Q: What surface of the target does the binder cover?

A: A largely hydrophobic, mostly helical face of a DUF2267 domain-containing protein from Tepidamorphaceae, with methionines in the middle and some charged residues at the rim. Every structure and binding effect here is a computed prediction, plausible but never measured.

Q: Here is the target: MDELVGRVMQAAEVDAGTARRVIEIELAFIKDHGPDEKVGELLRRIPGGEAIETPEAGSFGGMMGAMSAYAKLQGLGLGTSQLRSATKEILTFAREHGGDDDVDDIVRAIPLLSQVM

And here is the starting design, a 93-residue minibinder: SEEEAIIRYNIRLLKDLVRFIEYVARQAQKVDDPEAAERVISYYNQARAFYYFLLEIMGQDDPEVRKLLREVKEALEEAEKEVEKLKRRMARR

Structure prediction before any mutation:
Amino acid sequence: MDELVGRVMQAAEVDAGTARRVIEIELAFIKDHGPDEKVGELLRRIPGGEAIETPEAGSFGGMMGAMSAYAKLQGLGLGTSQLRSATKEILTFAREHGGDDDVDDIVRAIPLLSQVM
Amino acid sequence: SEEEAIIRYNIRLLKDLVRFIEYVARQAQKVDDPEAAERVISYYNQARAFYYFLLEIMGQDDPEVRKLLREVKEALEEAEKEVEKLKRRMARR
């Protein structure tokens, strides 16, 4: 983890604390794949919400996750160029440790990652 | 191309999500639940910010991408109407 923090600090030109937070946000997003639980919590609080069909899990789950991750990253003050650099470095690190096929499957399932990269 | 098709698909997903947020905002008006209202407003703000991010990172040479992004903008405008009703209700507290 300290190696990755250093690589992200250099790639995105951010301090160590910001780099750690970016890594946490992006890795949690990649591992989680879908935030359907939080949408479900909201729907349970609204009249008729439980009768509403949940969106197709892969469709909204990935989009909700991407949107939420971006909001957190935006809150850290990163510009688009910094986000691209950090994301590329994190995915490169993941390939080195988890294998190209797994990372490629994740990017394919979340095509907006390819746009950030 | 396959990449263009995937990009268009994701923009359509965002449009559908924004329309879903509008629906949920309308339903949230039917209950006095400040936490639910706050969550809906937060989802709307996140979707709006993400839309502007997509505008920045996506090439708009593809006429279909431009059309879909306009549709997302229109959906955001409709959702804003419902979200503003929630905000006004919460401001009266």

How do they meet?

A: Through two binder helices. On the first, Leu17 and Phe20 lie against the target's Phe60 and its neighbors. On the second, Phe50 rests among the target's Met63, Ala66, Met67, Tyr70 and Leu112. This design is the initial baseline, and any mutant that beats the baseline replaces it.

Q: What does mutating the binder's Arg39 to Phe do?

A: Predicted binding is essentially unchanged, so the baseline stays. This second-helix position gives up a salt bridge to the target's Glu41 but still touches its Leu42. The nonpolar ring may roughly compensate for the lost charge pair.

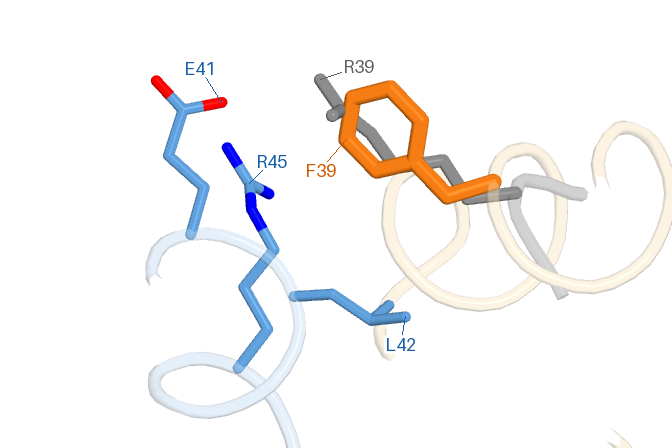
Arg39 to Phe near the target's Glu41, Leu42 and Arg45, with the old side chain gray, the new one orange and target residues blue. Here and below, any dashes link polar atoms that lie close in one sampled model; only those that persist from model to model count as bonds in the text.

Q: What about Leu13 to Phe, Ala47 to Ile and Ala49 to Leu together?

A: Predicted affinity decreases sharply, and no reliable complex emerges. In the baseline, Leu13 meets the target's Ser59 and Met63, Ala47 meets its Met67, and Ala49 grazes its Tyr70 and Gln74. All three side chains grow, so crowding is a possible cause.

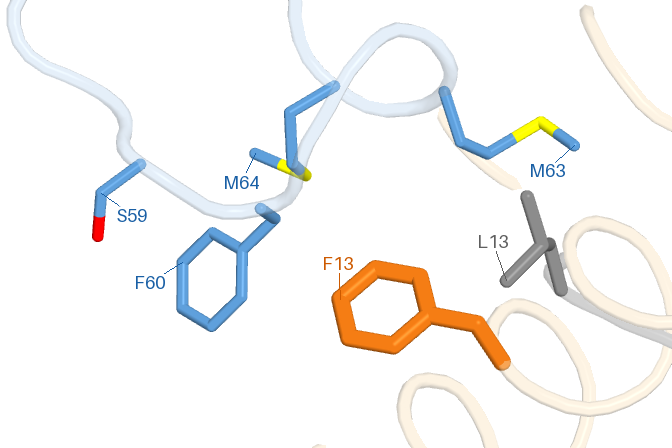
Leu13 to Phe, with the target's Ser59, Phe60, Met63 and Met64.

Q: And Leu17 to Glu, Gln46 to Met and Met58 to Phe?

A: The calculation strongly disfavors them and cannot place the binder confidently. Leu17 normally sits among the target's Phe60, Met63, Met64 and Met67, where burying a charge would presumably be costly. Gln46 also touches the target's Met67, however, and the loop residue Met58 skims its Leu112 and Gln115, so the blame may be shared.

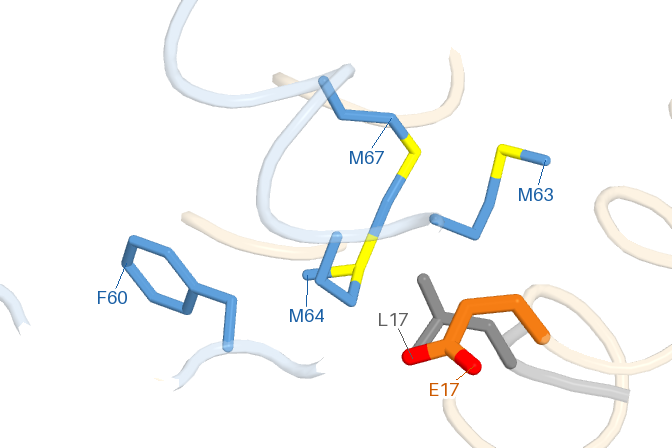
Leu17 to Glu, with the target's Phe60, Met63, Met64 and Met67.

Q: How do Asn10 to Trp, Phe50 to Met and Ile57 to Thr fare?

A: They are predicted to be very damaging, leaving the binding mode uncertain. The mutant removes the ring from the central patch, shrinks the side chain against the target's Gln115, and adds bulk beside its Pro111 and Leu112. Any of these could spoil the fit.

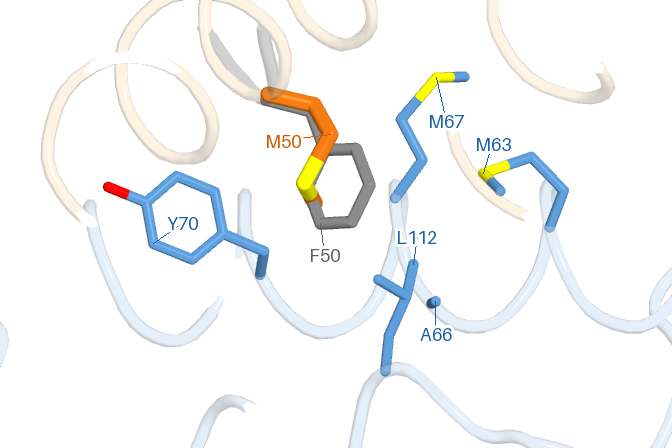
Phe50 to Met, laid onto the earlier pose, with the target's Met63, Ala66, Met67, Tyr70 and Leu112.

Q: What happens with Arg39 to Ile?

A: Predicted binding is greatly improved, and this becomes the baseline. The salt bridge goes, but Ile39 nestles against the target's Lys38, Glu41 and Leu42, while the binder's Tyr43 gains a hydrogen bond to the target's Asp36. Since Phe brought no gain, shape probably matters: a compact, branched side chain may fit better against Leu42 and the carbon stems of the charged residues.

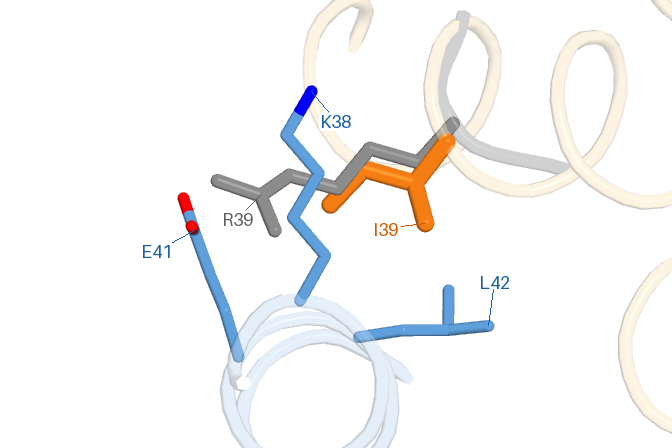
Arg39 to Ile, with the target's Lys38, Glu41 and Leu42.

Q: What about Ala5 to Gln, Tyr23 to Val and Leu55 to Lys?

A: Predicted affinity decreases substantially. Binder positions 5 and 55 make no lasting target contact, and Val23 still reaches the target's Ile52. Elsewhere, the binder's Leu17 loses the target's Met63, and Gln46 loses a hydrogen bond to the target's Ser68. The smaller side chain at 23 may unsettle the interface, though it is not isolated here.

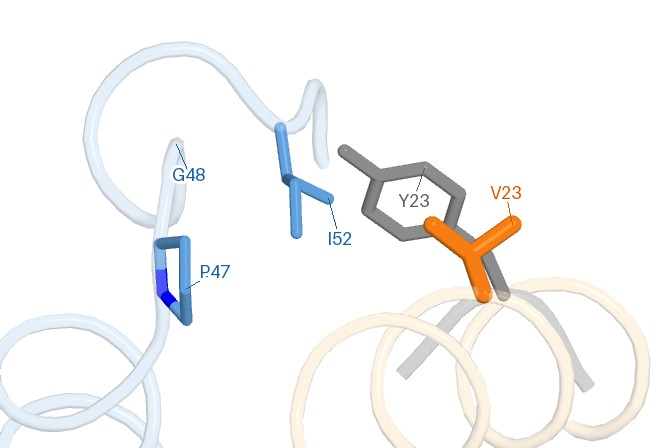
Tyr23 to Val, with the target's Pro47, Gly48 and Ile52.

Q: And Ile39 back to Arg, with Ala49 to Thr and Met58 to Leu?

A: This mutant is heavily disfavored by the calculation. Arg39 regains the salt bridge to the target's Glu41 but loses the nonpolar contacts Ile made. Thr49 leans on the target's Tyr70, and Leu58 touches its Gln115 as Met did. Undoing the earlier gain is the likeliest cause.

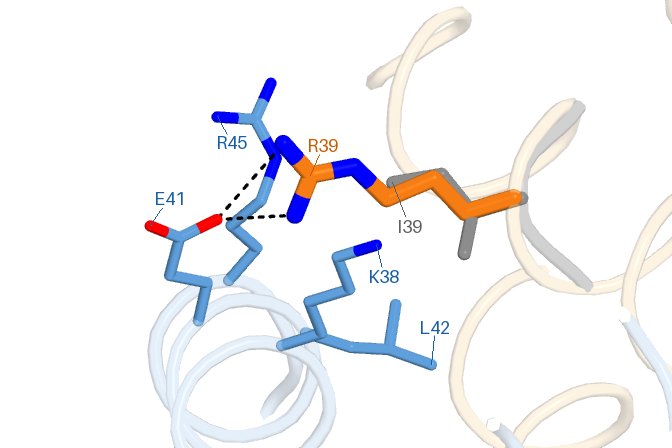
Ile39 to Arg, with the target's Lys38, Glu41, Leu42 and Arg45.

Q: What comes of Ala28 to Ile, Val31 to Trp and Gln46 to Trp?

A: Predicted binding is severely reduced, with no dependable placement. The baseline's Gln46 lies against the target's Met67 and Ala71 and hydrogen-bonds to its Ser68, a spot Trp may overfill. The other mutations add bulk near the target's Ile46 and Pro47.

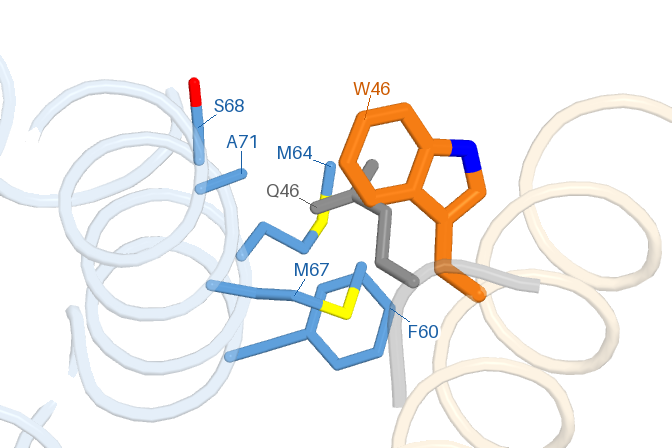
Gln46 to Trp, with the target's Phe60, Met64, Met67, Ser68 and Ala71.

Q: What does Val31 to Asn do alone?

A: It is predicted to be highly damaging. This loop position still touches the target's Pro47, but the binder's Lys30 loses that proline, and its Asp33 packs less closely with the target's Arg45. A polar amide is probably a poorer partner than valine for the nonpolar proline ring.

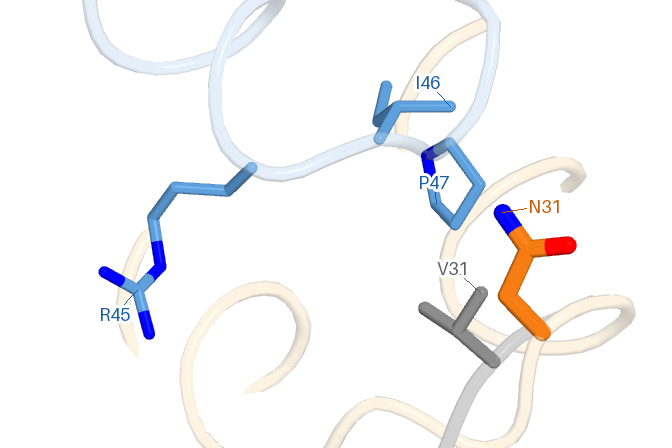
Val31 to Asn, with the target's Arg45, Ile46 and Pro47.

Q: How about Ile39 to Lys, Ser42 to Asn and Met58 to Leu?

A: Predicted affinity decreases. Lys39 forms no lasting contact, even with the target's Glu41 nearby, and the binder's Val24 comes away from the target's Leu42. Asn42, like the serine before it, stays out of the interface, and Leu58 still meets the target's Gln115. Losing Ile39 again seems the best explanation.

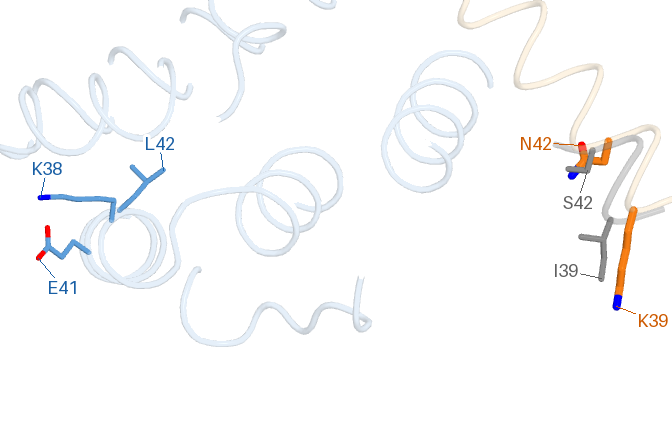
Ile39 to Lys and Ser42 to Asn, with the target's Lys38, Glu41 and Leu42.

Q: And Leu17 to His, Gln46 to Lys and Glu56 to Leu?

A: Predicted binding is far weaker, and the model finds no convincing arrangement. His17 brings polarity to the methionine patch, Lys46 replaces the partner of the target's Ser68, and Leu56 cannot reproduce glutamate's hydrogen bond to the target's Thr80. Their effects cannot be separated.

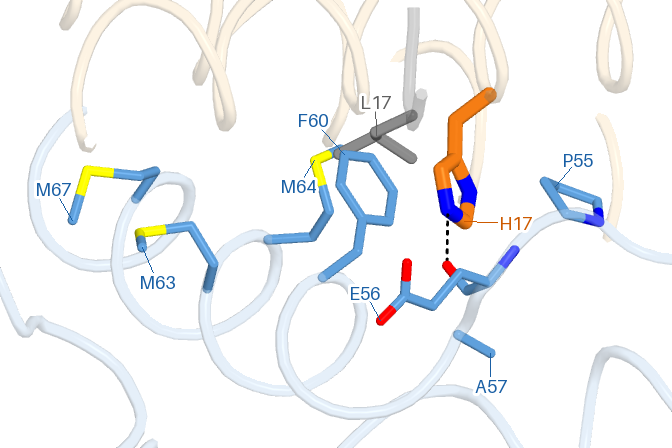
Leu17 to His, with nearby target residues including Phe60, Met63, Met64 and Met67.

Q: What does Gln46 to Asp do?

A: Predicted binding is reduced. Asp46 keeps the target's Met67 but loses its Ala71 and the hydrogen bond to its Ser68. Aspartate is probably too short to span this site, and it puts a charge beside a methionine.

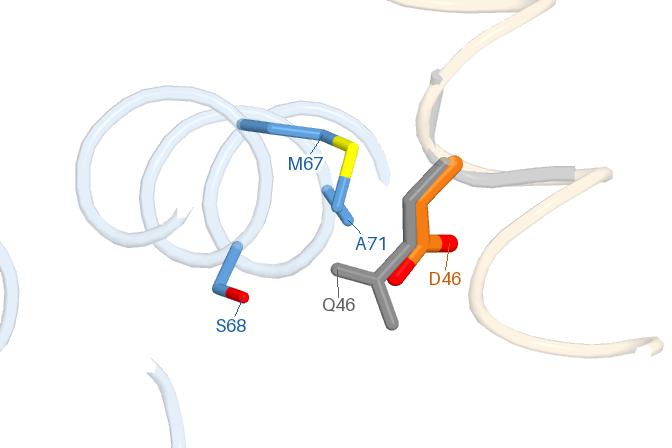
Gln46 to Asp, with the target's Met67, Ser68 and Ala71.

Q: What about Ala36 to Phe, Ile39 to Tyr and Gln46 to His?

A: The calculation disfavors them by a wide margin. Locally they look reasonable: Phe36 touches the target's Leu42, Arg45 and Ile46, Tyr39 hydrogen-bonds to its Glu41, and His46 keeps the bond to its Ser68. But the binder's Val24 and Lys30 lose contacts, so the new rings may displace their neighbors.

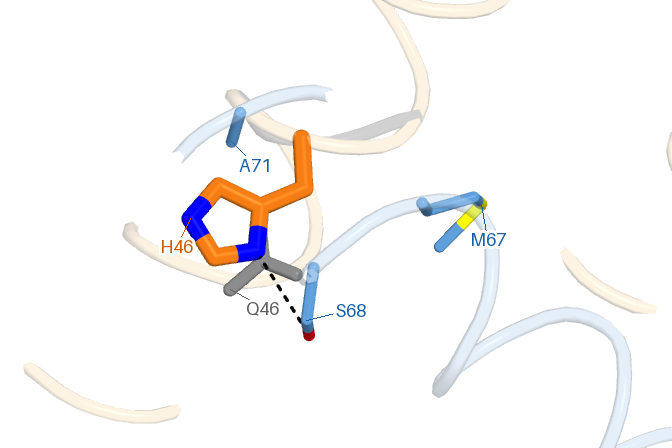
Gln46 to His, with the target's Met67, Ser68 and Ala71.

Q: And Leu13 to Val, Ala47 to Lys and Ala49 to Gly?

A: Predicted affinity decreases steeply, and no trustworthy pose results. Ala47 sits just beside the target's Met67, where a long, charged lysine could be hard to accommodate. The other two mutations trim side chains near the target's Ser59 and Tyr70 and may contribute.

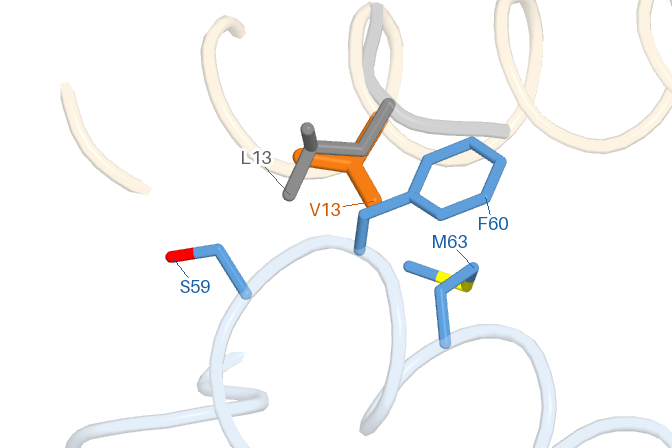
Leu13 to Val, laid onto the earlier pose, with the target's Ser59, Phe60 and Met63.

Q: How do Ala5 to Gln, Asp33 to Ser and Ala49 to Gly fare?

A: They are predicted to be advantageous, and all three enter the baseline. Gln5 makes no lasting contact, Ser33 gives up a salt bridge to the target's Arg45, and Gly49 only brushes its Tyr70 and Gln74. The binder shifts, however: Ile6 gains the target's Gln115 and Tyr9 gains its Pro111 and Leu112, while Leu17 leaves its Phe60. The benefit may come from this repositioning, but no single mutation can be credited.

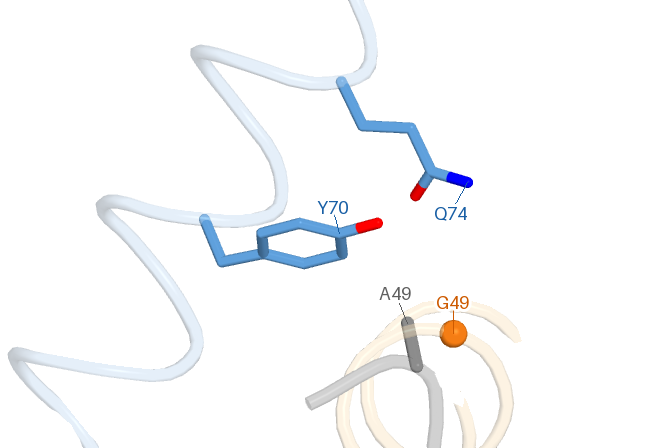
Ala49 to Gly, with the target's Tyr70 and Gln74.

Q: What does Tyr23 to Val do by itself?

A: Predicted binding is drastically reduced. In the new baseline, Tyr23 on the first helix rests against the target's Phe60, which valine does not reach. The binder moves, and its Tyr9 loses the target's Pro111 and Leu112. The aromatic contact appears to help hold the pose.

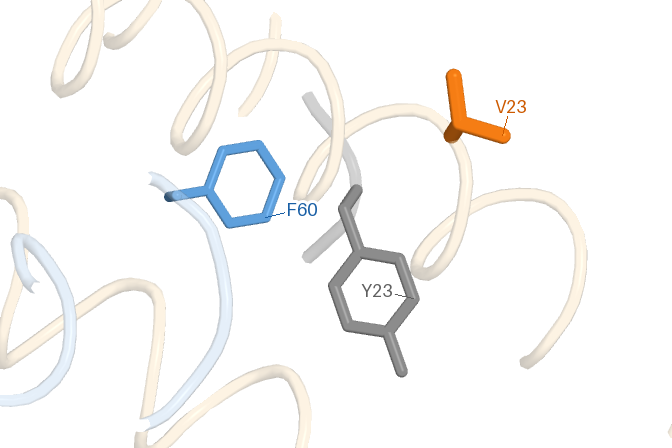
Tyr23 to Val, with the target's Phe60.

Q: And Gly59 to Asn?

A: It is predicted to be tolerated, without a gain, so the baseline stays. Either residue in this loop only skims the target's Gln115, which probably leaves little to win or lose.

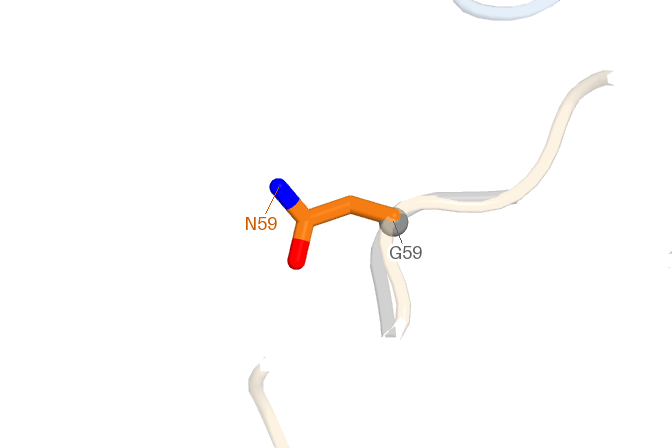
Gly59 to Asn, with no target residue close enough to be drawn.

Q: What about Asn10 to Trp, Leu17 to Ile and Tyr23 to Met?

A: Predicted affinity decreases greatly. Trp10 trades a hydrogen bond to the target's Gln115 for contact with its Phe29, His33, Met63 and Ala66, and Ile17 spreads across the methionine patch. But Met23 misses the target's Phe60, and the binder shifts, pulling Tyr9 off its partners. The added contacts apparently do not make up for the lost ones.

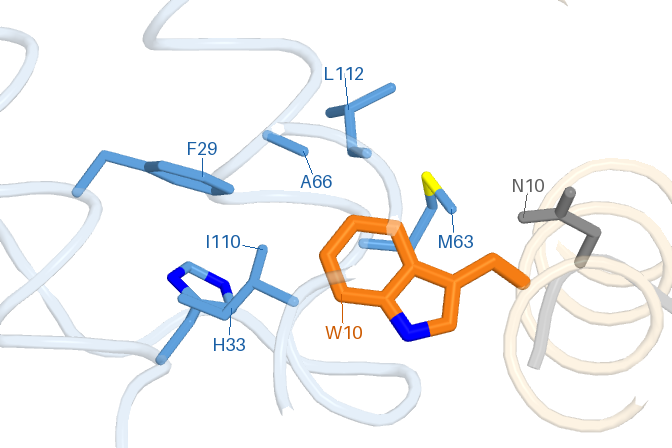
Asn10 to Trp, with the old binder laid onto the new pose, near the target's Phe29, His33, Met63 and Ala66.

Q: And Lys15 to Arg, Tyr23 to Val and Ser42 to Asn?

A: The calculation strongly disfavors this mutant. Binder positions 15 and 42 stay clear of the target, while Val23 again loses the target's Phe60 and the pose slips. That mutation alone gave a similar result, so it probably accounts for this one.

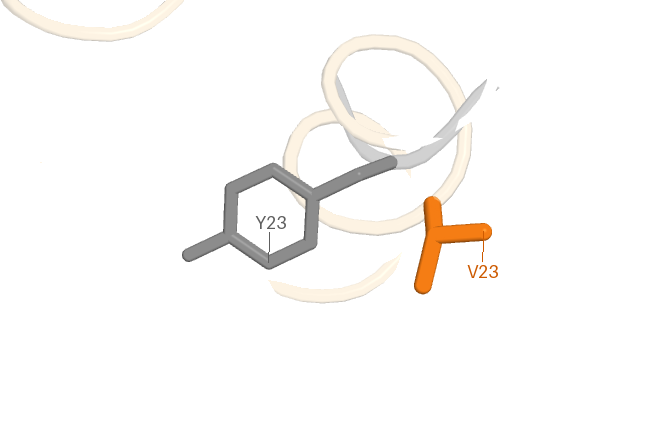
Tyr23 to Val, with the old binder laid onto the new pose and no target residue close enough to be drawn.

Q: Which design is best overall?

A: The one carrying Gln5, Ser33, Ile39 and Gly49. Its predicted binding is much better than the starting design's, and its interface is modelled with confidence.

Its sequence is: SEEEQIIRYNIRLLKDLVRFIEYVARQAQKVDSPEAAEIVISYYNQARGFYYFLLEIMGQDDPEVRKLLREVKEALEEAEKEVEKLKRRMARR

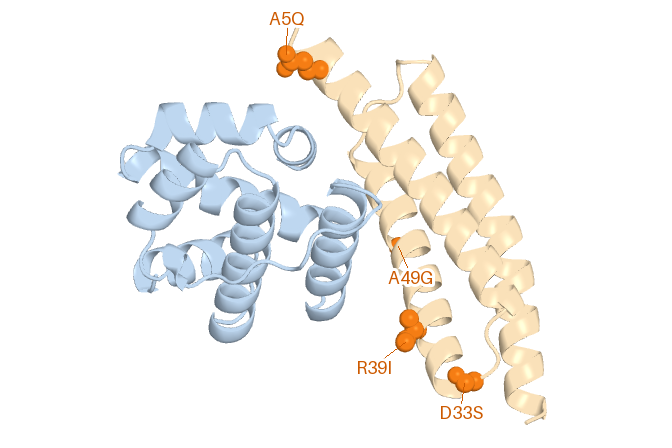
The final complex, with the target pale blue, the binder pale orange and side chains that differ from the start as orange spheres.

Q: What does this target want from a binder?

A: The predictions favor hydrophobic cover for its Phe60, Met63, Met64, Met67 and Tyr70. The binder supplies it through aromatic Phe20, Tyr23, Phe50 and Phe53, supported by Leu13 and Leu17, with the most direct evidence for Tyr23. Binder residues Ile6, Tyr9 and Ile57 cover the target's Pro111, Leu112 and Gln115. Polar side chains suit the edges, where Asn10 hydrogen-bonds to the target's Gln115 and Glu56 to its Thr80.

In the earlier pose, the calculation prefers Ile to Arg at binder position 39, Val to Asn at 31, and Gln to Asp at 46, though only Gln46 remains among the final pose's main contacts. It argues against shrinking Tyr23 and, less certainly because those mutations came in groups, against polar residues at 17 or added bulk at 10 and 47. Neither a salt bridge at the rim nor extra contacts guarantee better predicted binding.